Tuning a nanobody against a YCII-related domain-containing protein

The target, a YCII-related domain-containing protein from Actinomycetota: MSSVIEYTMHVKPGQYEIVMEAYVDFADRFGESNPTEDLILVTGDPTAGVIRGIGVFTSGDEALDVVSAGMFVDFRDSVADLLAELPVRVDLDLVHVFVK

The starting binder, a 125-residue nanobody (VHH): EVQLQASGGGFVQPGGSLRLSCAASGYTISGYSMGWFRQAPGKEREFVSAIGGRLRGLTYYADSVKGRFTISRDNSKNTVYLQMNSLRAEDTATYYCAPLKFFAPSIKASGIDYWGQGTQVTVSS

Here is the predicted structure of the unmutated complex.
Amino acid sequence: MSSVIEYTMHVKPGQYEIVMEAYVDFADRFGESNPTEDLILVTGDPTAGVIRGIGVFTSGDEALDVVSAGMFVDFRDSVADLLAELPVRVDLDLVHVFVK
Amino acid sequence: EVQLQASGGGFVQPGGSLRLSCAASGYTISGYSMGWFRQAPGKEREFVSAIGGRLRGLTYYADSVKGRFTISRDNSKNTVYLQMNSLRAEDTATYYCAPLKFFAPSIKASGIDYWGQGTQVTVSS
């Protein structure tokens, strides 16, 4: 069964564009290094200062923790001082997808 | 094989200017973030500036160089530049360019996979 990781960042005032630039670059490189990531959506609300990544992974994706751990830690540390609060990671089951 | 060659360093008086170049070979910089770092004698290698390869290609600078240094890139020449103006003695260092894992405002040197040859910048009267 495919899994979903939602990662949410609340950025400090004035930091949205820098964190978004960093996150999109990280998301592409993370996905390139992780063959079990089928899809990544990056969303943002510049008024609310919210940036969210929604990654869809193949079920049984234990390789994610090994391959990507250092890169994720490097990203998290690089933007930590620009966030208004600790980021939130939520692990979910993929229940349904519709693509037209 | 990936090679990154920084050049354009030299001796300059305080207040002077230099333009550094970083030519890449075996590696296409288009779409990738690039950065400049420097190491003064007896100090750790520190971040100077970064330029993004995605979205708008934002630029970011260490506070110590903001307003004086300008990073740029020419993807058609596979080259990154650092224009250094209003140079100070504290800018004396060996300067290195490197590909970045991703664009970030506080990129640590420990996350860099390869370093090319640096170019020496000496600011002295």
């Amino acid at each position: 069964m495919s899994s979903v990781i939602e990662y949410t960042m609340h950025v400090k005032p004035g930091q949205y564009e820098i964190v978004m630039e960093a996150y999109v670059d990280f998301a592409d490189r993370f996905g390139e290094s992780n063959p079990t990531e089928d899809l990544i959506l990056v969303t943002g609300d510049p008024t609310a200062g919210v940036i969210r990544g929604i990654g869809v992974f193949t079920s049984g994706d234990e390789a994610l923790d090994v391959v990507s751990a250092g890169m994720f830690v490097d990203f998290r540390d690089s933007v930590a001082d620009l966030l208004a609060e600790l980021p939130v990671r939520v692990d979910l089951d993929l229940v349904h997808v519709f693509v037209k | 094989e990936v090679q990154l060659q920084a050049s354009g360093g030299g001796f300059v008086q305080p207040g002077g200017s230099l333009r550094l170049s970083c030519a890449a070979s075996g590696y296409t910089i288009s779409g990738y973030s690039m950065g400049w770092f420097r190491q003064a004698p007896g100090k750790e290698r520190e971040f100077v500036s970064a330029i993004g390869g995605r979205l708008r290609g934002l630029t970011y600078y260490a506070d110590s160089v903001k307003g004086r240094f300008t990073i740029s890139r020419d993807n058609s020449k596979n080259t990154v530049y650092l224009q250094m103006n209003s140079l100070r003695a504290e800018d004396t260092a060996t300067y290195y360019c490197a590909p970045l894992k991703f664009f970030a405002p506080s990129i640590k040197a420990s996350g860099i996979d390869y370093w090319g040859q640096g170019t020496q910048v000496t600011v002295s009267s």

The site was a helical surface of the target, made up of residues between Tyr16 and Glu32 together with Met71, Asp74, Phe75, Ser78 and Leu82. It mixed acidic side chains with hydrophobic ones. Numbering runs sequentially along each chain and follows no antibody scheme. All structures and binding effects here are computed estimates that only experiments could confirm.

The starting nanobody had no reliably placed binding mode and served as the initial best design. Mutated positions always belong to the nanobody, and the residues they contact belong to the target.

The first mutant combined L55I in CDR2 with F102M in CDR3, and ranked about level with the start. Met102 lay against the target's Asp74, while Ile55 found no lasting partner. Both swaps kept the side chains hydrophobic, and neither was carried forward.

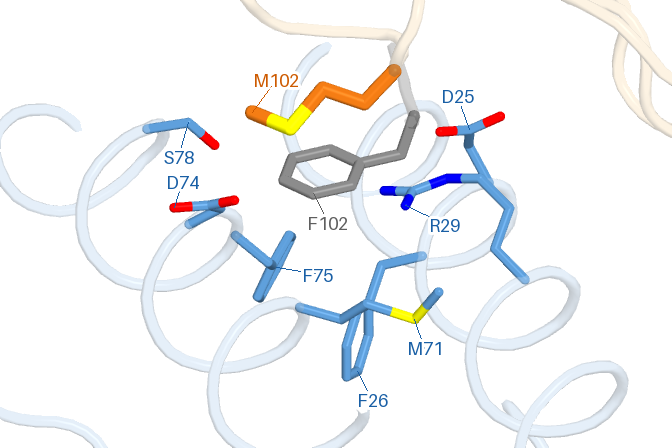
F102M near target Phe26, Asp74 and Phe75, with the old side chain gray, the new one orange and target residues blue. Here and below, any dashes link polar atoms that lie close in one sampled model; the discussion ignores those that don't recur across predictions.

With S33N in CDR1, L55R in CDR2 and S106Y in CDR3, predicted affinity decreased. Neither this mutant nor the start settled into a dependable orientation, so there were no contacts to explain the drop.

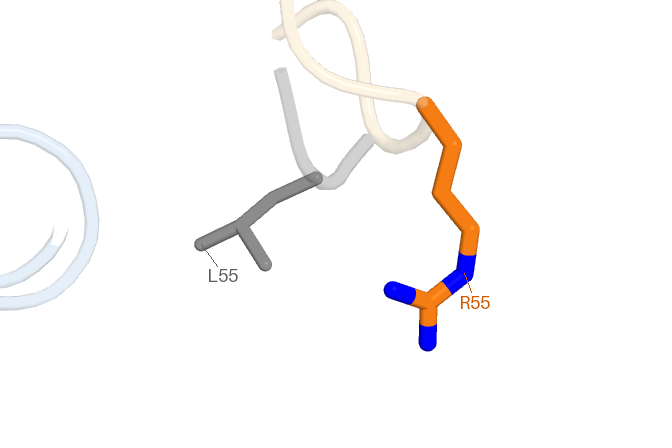
L55R, with the old binder laid onto the new pose and no target residue near enough to draw.

Pairing L55I with L100E also ranked lower than the start. Its placement remained uncertain. A new carboxylate in CDR3 might be unwelcome near an acidic surface, but that is only a guess from general chemistry.

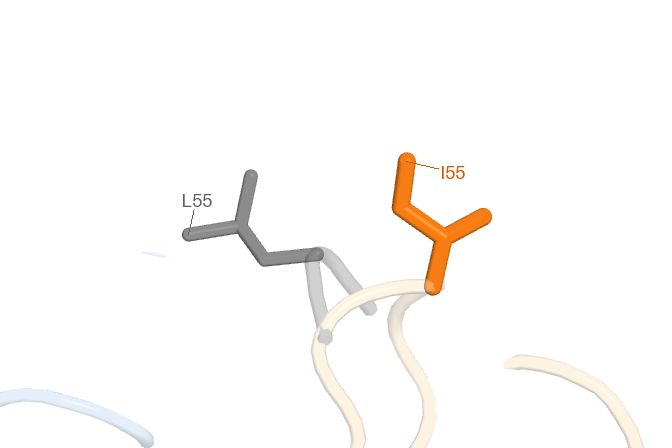
L55I, with the old binder overlaid on the new pose and no target residue in range.

S33A with R56Y raised predicted affinity sharply and became the best design so far. The nanobody now had a defined position. Tyr56 in CDR2 rested against the target's Glu17, Met20 and Glu21 and made a backbone hydrogen bond to Glu21, whereas Ala33 only grazed Asp25. An aromatic ring can cover methionine and the aliphatic stems of glutamates, which may suit this patch better than a flexible arginine. Tyr56 looked the likelier contributor, though the two mutations were not separated.

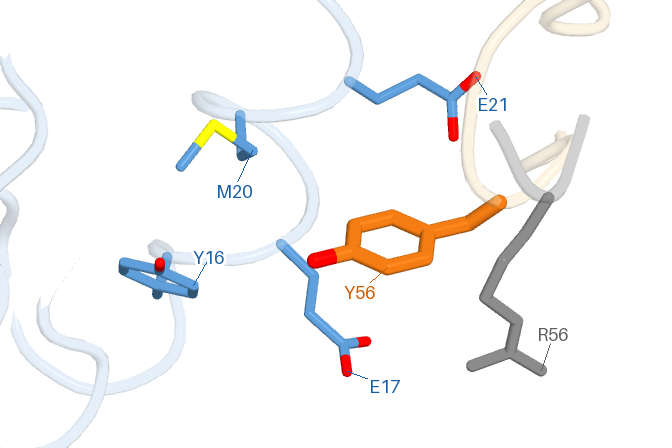
R56Y beside target Tyr16, Glu17, Met20 and Glu21.

Next came Y56R and F102I, a mutant expected to be a much weaker binder. The defined binding mode disappeared. Beyond undoing the tyrosine, it removed Phe102, which had lain against the target's Asp25, Phe26, Asp74 and Phe75. Isoleucine is hydrophobic too, but lacks a flat ring to set against those phenylalanines. Either loss could have been responsible, and Ala33 was not enough to hold the complex.

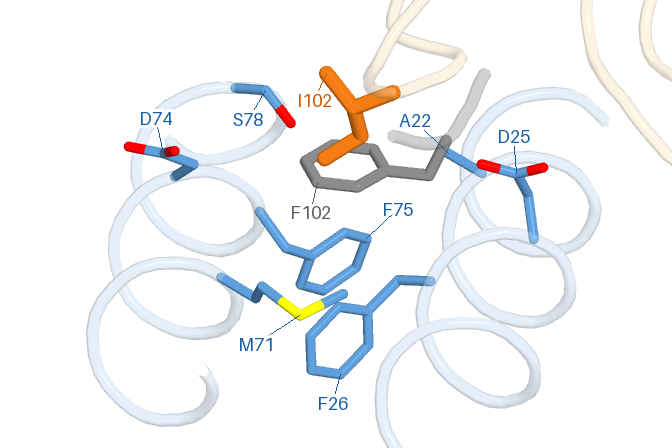
F102I among target Asp25, Phe26, Asp74 and Phe75.

The combination A33I, F103W and P105I ranked far below the best design so far and could not be placed reliably. Previously, Phe103 had contacted the target's Ile18, Glu21 and Ala22, with a backbone hydrogen bond to Asp25. Pro105 had rested on Leu82, and Ala33 had brushed Asp25. All three replacements were larger, so crowding is a plausible cause, and losing proline may also have loosened CDR3.

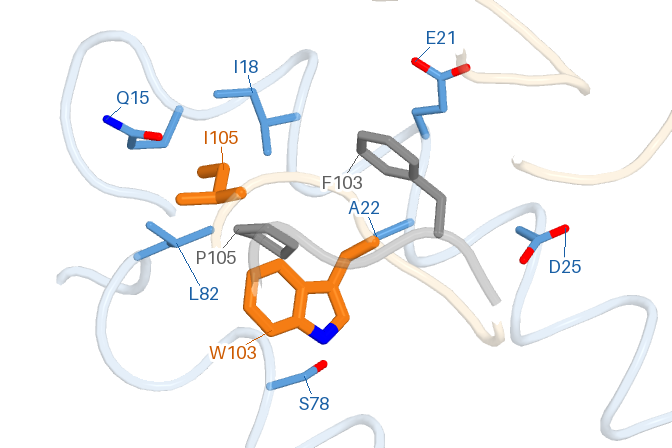
F103W and P105I near target Ile18, Glu21, Ala22 and Leu82.

Predicted affinity fell steeply with Y32S and Y56G. Tyr32 in CDR1 had leaned on the target's Arg29, a pairing that can bring an aromatic ring against a positive charge, and Tyr56 had covered the Met20 patch. Serine and glycine offer almost no surface for either job, which probably explains why no clear binding mode survived.

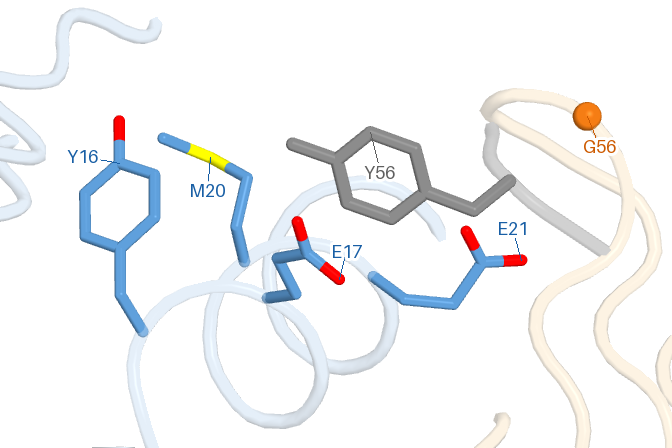
Y56G next to target Glu17, Met20 and Glu21.

A mutant carrying G52R, F102M and F103R ranked much lower as well. Its orientation was unresolved. Gly52 had sat at the fringe of the target's Glu21, where a long side chain may not have fitted, and both CDR3 rings were gone. Adding positive charge to face an acidic target did not make up for those changes.

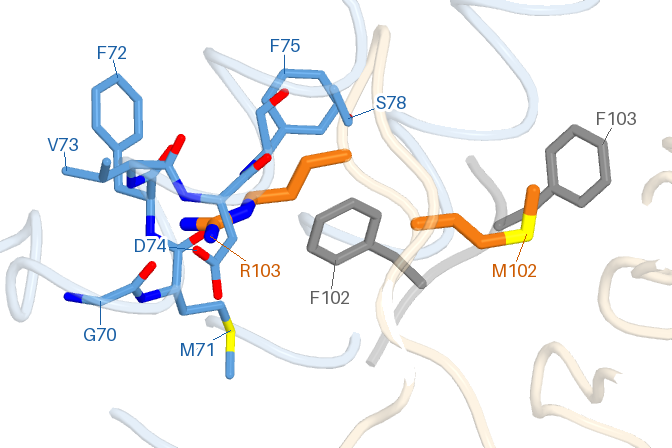
F102M and F103R, with the mutant laid onto the earlier pose, near target Met71, Asp74 and Phe75.

L55I, L100F and F102Y together gave a far lower predicted affinity, again without a trustworthy complex. Leu55 had contacted the target's Met20, Glu21 and Val24 and made a backbone hydrogen bond to Glu21, while Leu100 had only skimmed Arg29. The swaps look mild, but isoleucine branches closer to the backbone, phenylalanine is bulkier than leucine, and tyrosine would bring a hydroxyl toward the target's Phe26 and Phe75. Any of these might have spoiled the fit.

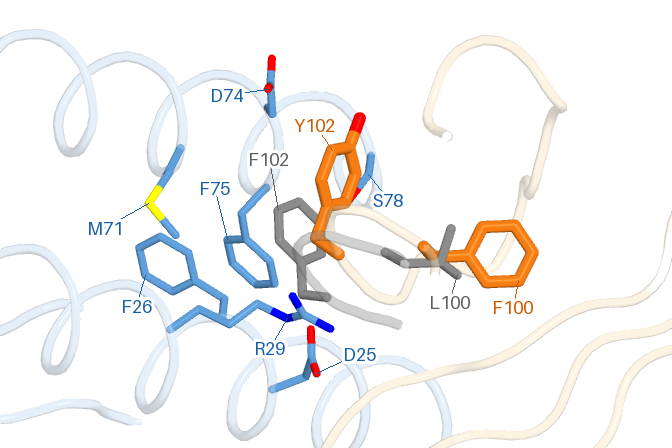
F102Y and L100F around target Phe26, Arg29, Asp74 and Phe75.

The mutant with L58Y in CDR2 and I112V in CDR3 ranked higher and took over as the best design so far. Tyr58 did what leucine had done, lying against the target's Glu17, Ile18 and Glu21 with a backbone hydrogen bond to Glu21. Position 112 made no persistent contact before or after. Elsewhere, Phe103 gained packing against Asp25 and Pro105 reached Val79, while Phe102 lost Asp25, Phe26 and Phe75. This mixed exchange did not clearly account for the gain.

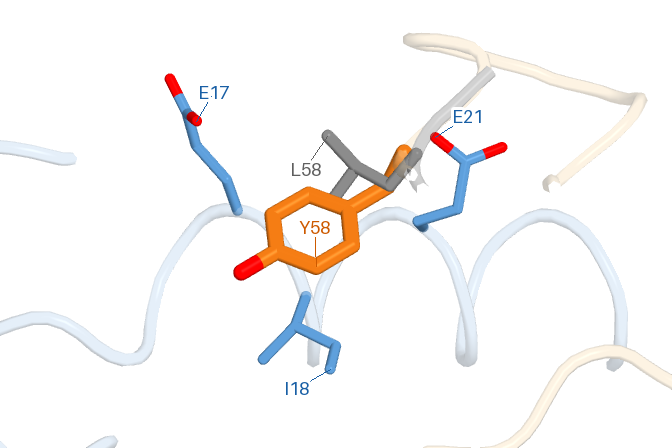
L58Y alongside target Glu17, Ile18 and Glu21.

R54G, Y58L and F103Y produced what was expected to be a far weaker binder. Arg54 in CDR2 had lain along the target's Asp25 and Asp28 and formed salt bridges with Asp28 and Glu32, despite sitting near the like charge of Arg29. Glycine merely brushed Glu21. Leu58 kept its packing but lost the hydrogen bond, and Tyr103 gave up packing against Ile18, Ala22 and Asp25.

Pro105 also left the target's Ser78 and Val79. Tyr32 gained a hydrogen bond to Glu32 and Phe102 recovered Asp25 and Phe26, but this was apparently too little. The missing salt bridges were a likely part of the cost.

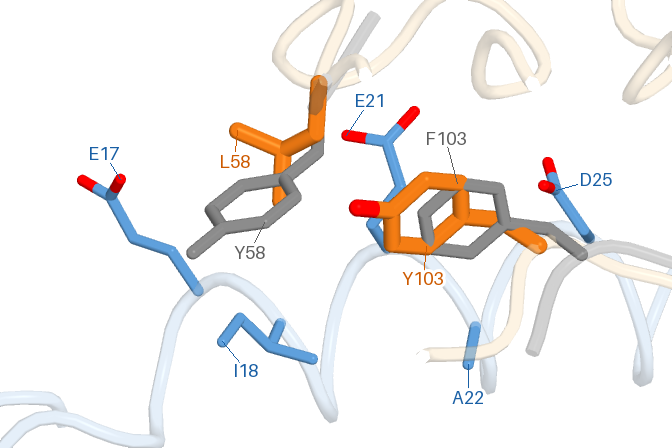
F103Y and Y58L near target Glu17, Ile18, Glu21, Ala22 and Asp25.

Predicted affinity decreased with G57S, Y58F and F102G. The nanobody shifted on the target. Ser57 lacked the backbone hydrogen bond that glycine had made to Glu21, and Phe58 kept the packing of tyrosine but lost its own bond to Glu21. Gly102 only skirted the hollow around Phe26 and Phe75, without the old packing on Asp74. Tyr32 came off Arg29, and Arg54 stopped packing against Asp25 and Asp28. New backbone hydrogen bonds, from Arg54 to Glu21 and from Ala104 to Ser78, seemingly did not repay these losses.

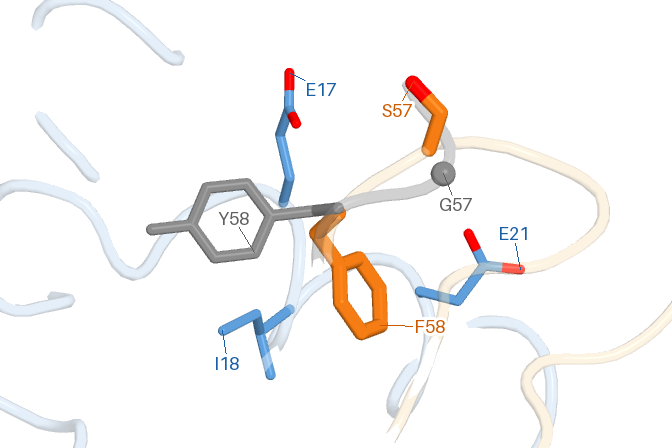
Y58F and G57S by target Glu17, Ile18 and Glu21, with the old binder laid onto the new pose.

Y32S, R54G and P105R ranked far lower. The mutant had no dependable placement, having lost a contributor from every loop: Tyr32 on the target's Arg29, Arg54 with its salt bridges, and Pro105 against Ile18, Ser78, Val79 and Leu82. That last patch is mostly nonpolar and would probably be a poor home for arginine, though the three effects could not be told apart.

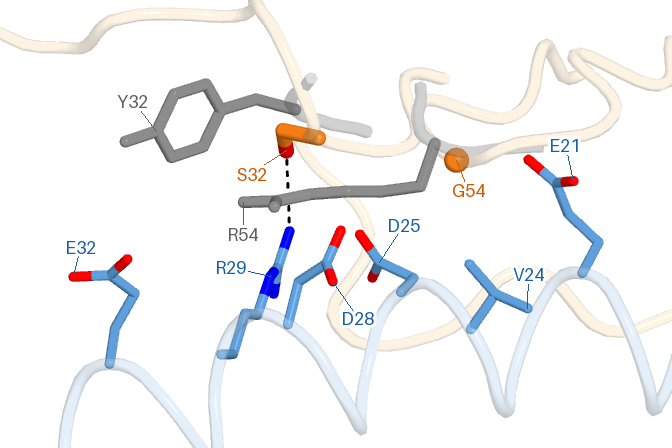
R54G and Y32S facing target Asp25, Asp28, Arg29 and Glu32.

For G31S, Y58I and F103T, predicted affinity increased greatly, and this became the best design so far. Gly31 in CDR1 had only grazed the target's Asp25 and Arg29, whereas Ser31 made a backbone hydrogen bond to Arg29. Ile58 preserved both the packing and the Glu21 bond of tyrosine. Thr103 hardly reached Glu21 and Ala22, surrendering the broad contact of phenylalanine and its bond to Asp25.

CDR2 picked up that partner, with Gly53 and Arg54 both forming backbone hydrogen bonds to the target's Asp25. Arg54 now lay against Val24 instead of Asp25 and Asp28, and lost the Glu32 salt bridge while keeping the one to Asp28. Perhaps smaller side chains at 58 and 103 let the loop sit closer to the helix, but no mutation was tested alone.

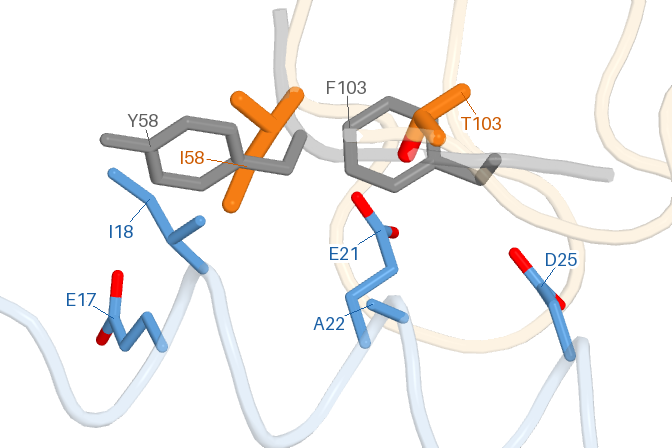
Y58I and F103T beside target Glu17, Ile18, Glu21, Ala22 and Asp25.

The mutant with G53S and I58L was expected to bind more weakly. Leu58 reproduced the contacts of isoleucine. Ser53 still hydrogen bonded to the target's Asp25, but no longer through its backbone, and neighbouring Arg54 lost both its backbone bond to Asp25 and its contact with Val24. Even a small side chain at 53 may have disturbed this closely fitted stretch.

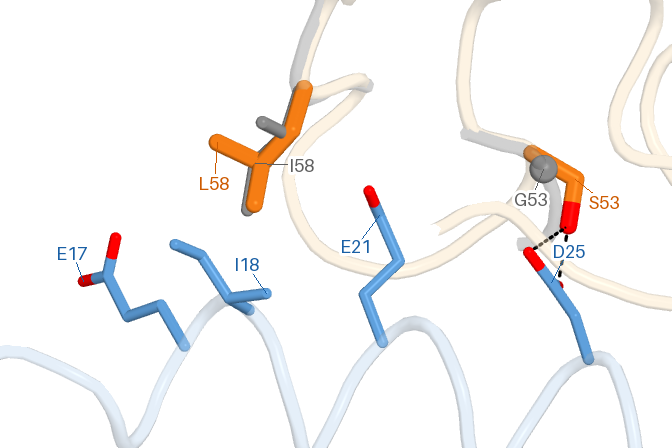
I58L and G53S near target Glu17, Ile18, Glu21 and Asp25.

Introducing L55Y, F102N and P105V lowered the ranking sharply and left the binding mode undefined. Leu55 had covered the target's Met20, Glu21 and Val24, and Pro105 had touched Leu82. Phe102 had been nestled among Ala22, Phe26, Asp74, Phe75 and Ser78. A small polar asparagine seems ill suited to that largely hydrophobic hollow, although the bulkier Tyr55 or the loss of proline could also have contributed.

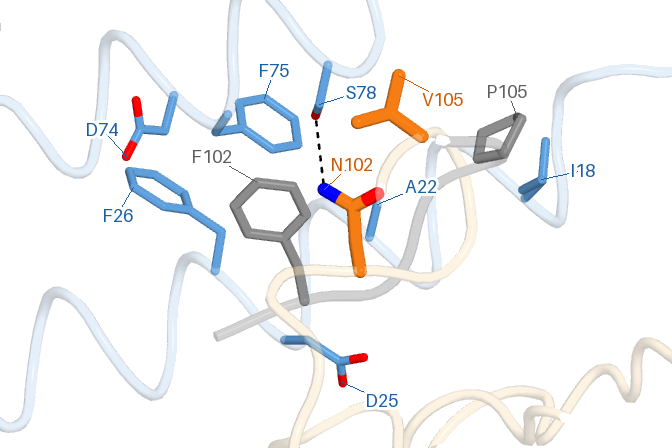
F102N and P105V near target Ala22, Phe26, Asp74, Phe75 and Ser78.

G57Y with I58L left predicted affinity essentially unchanged, so the best design so far stayed in place. Tyr57 kept the backbone hydrogen bond to the target's Glu21 without adding packing, and Leu58 again matched isoleucine. Arg54 gained contact with Asp28 and Leu55 a backbone bond to Glu21, to no net benefit. Since I58L was tolerated here, G53S was the likelier cause of the earlier drop, unless Tyr57 masked a cost.

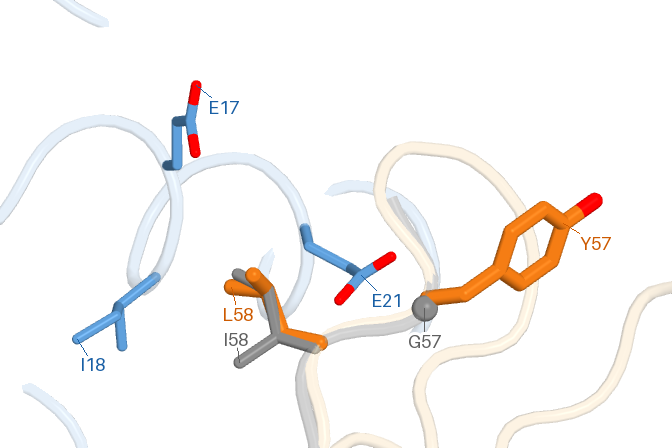
I58L and G57Y next to target Glu17, Ile18 and Glu21.

The best design overall carried G31S, S33A, R56Y, L58I, F103T and I112V relative to the start. It ranked far higher than the starting nanobody and had a confidently predicted interface.

Its sequence: EVQLQASGGGFVQPGGSLRLSCAASGYTISSYAMGWFRQAPGKEREFVSAIGGRLYGITYYADSVKGRFTISRDNSKNTVYLQMNSLRAEDTATYYCAPLKFTAPSIKASGVDYWGQGTQVTVSS

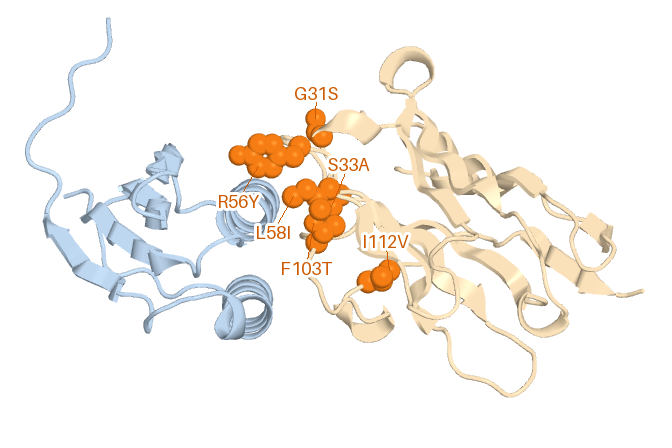
The final complex, with the target pale blue, the nanobody pale orange and side chains that differ from the start as orange spheres.

For this target, the predictions favored a CDR2 laid closely along the helix from Glu17 to Asp28. That meant glycine at nanobody position 53, a positive side chain at 54 to pair with the target's Asp28, leucine at 55 over Met20 and Val24, tyrosine at 56 over Glu17 and Met20, and an aliphatic residue such as isoleucine or leucine at 58 against Ile18. Backbone hydrogen bonds tied positions 53 and 54 to the target's Asp25, and positions 56 to 58 to its Glu21.

In CDR3, the favored arrangement put Phe102 against the target's Phe26 and Phe75, Pro105 on Leu82, and a small threonine at 103. Lys101, which was never varied, lay against Arg29 and Met71 and bonded backbone to backbone with Phe26. From CDR1, Ser31 and Tyr32 engaged the target's Arg29.

The predictions argued against stripping the rings from nanobody positions 32, 56 and 102, removing Arg54 or Pro105, enlarging Gly53, or placing tryptophan, tyrosine or arginine at 103. Extra arginines never came with a better ranking, despite the acidic site. Because every mutant changed several residues at once, these preferences are inferences from combinations.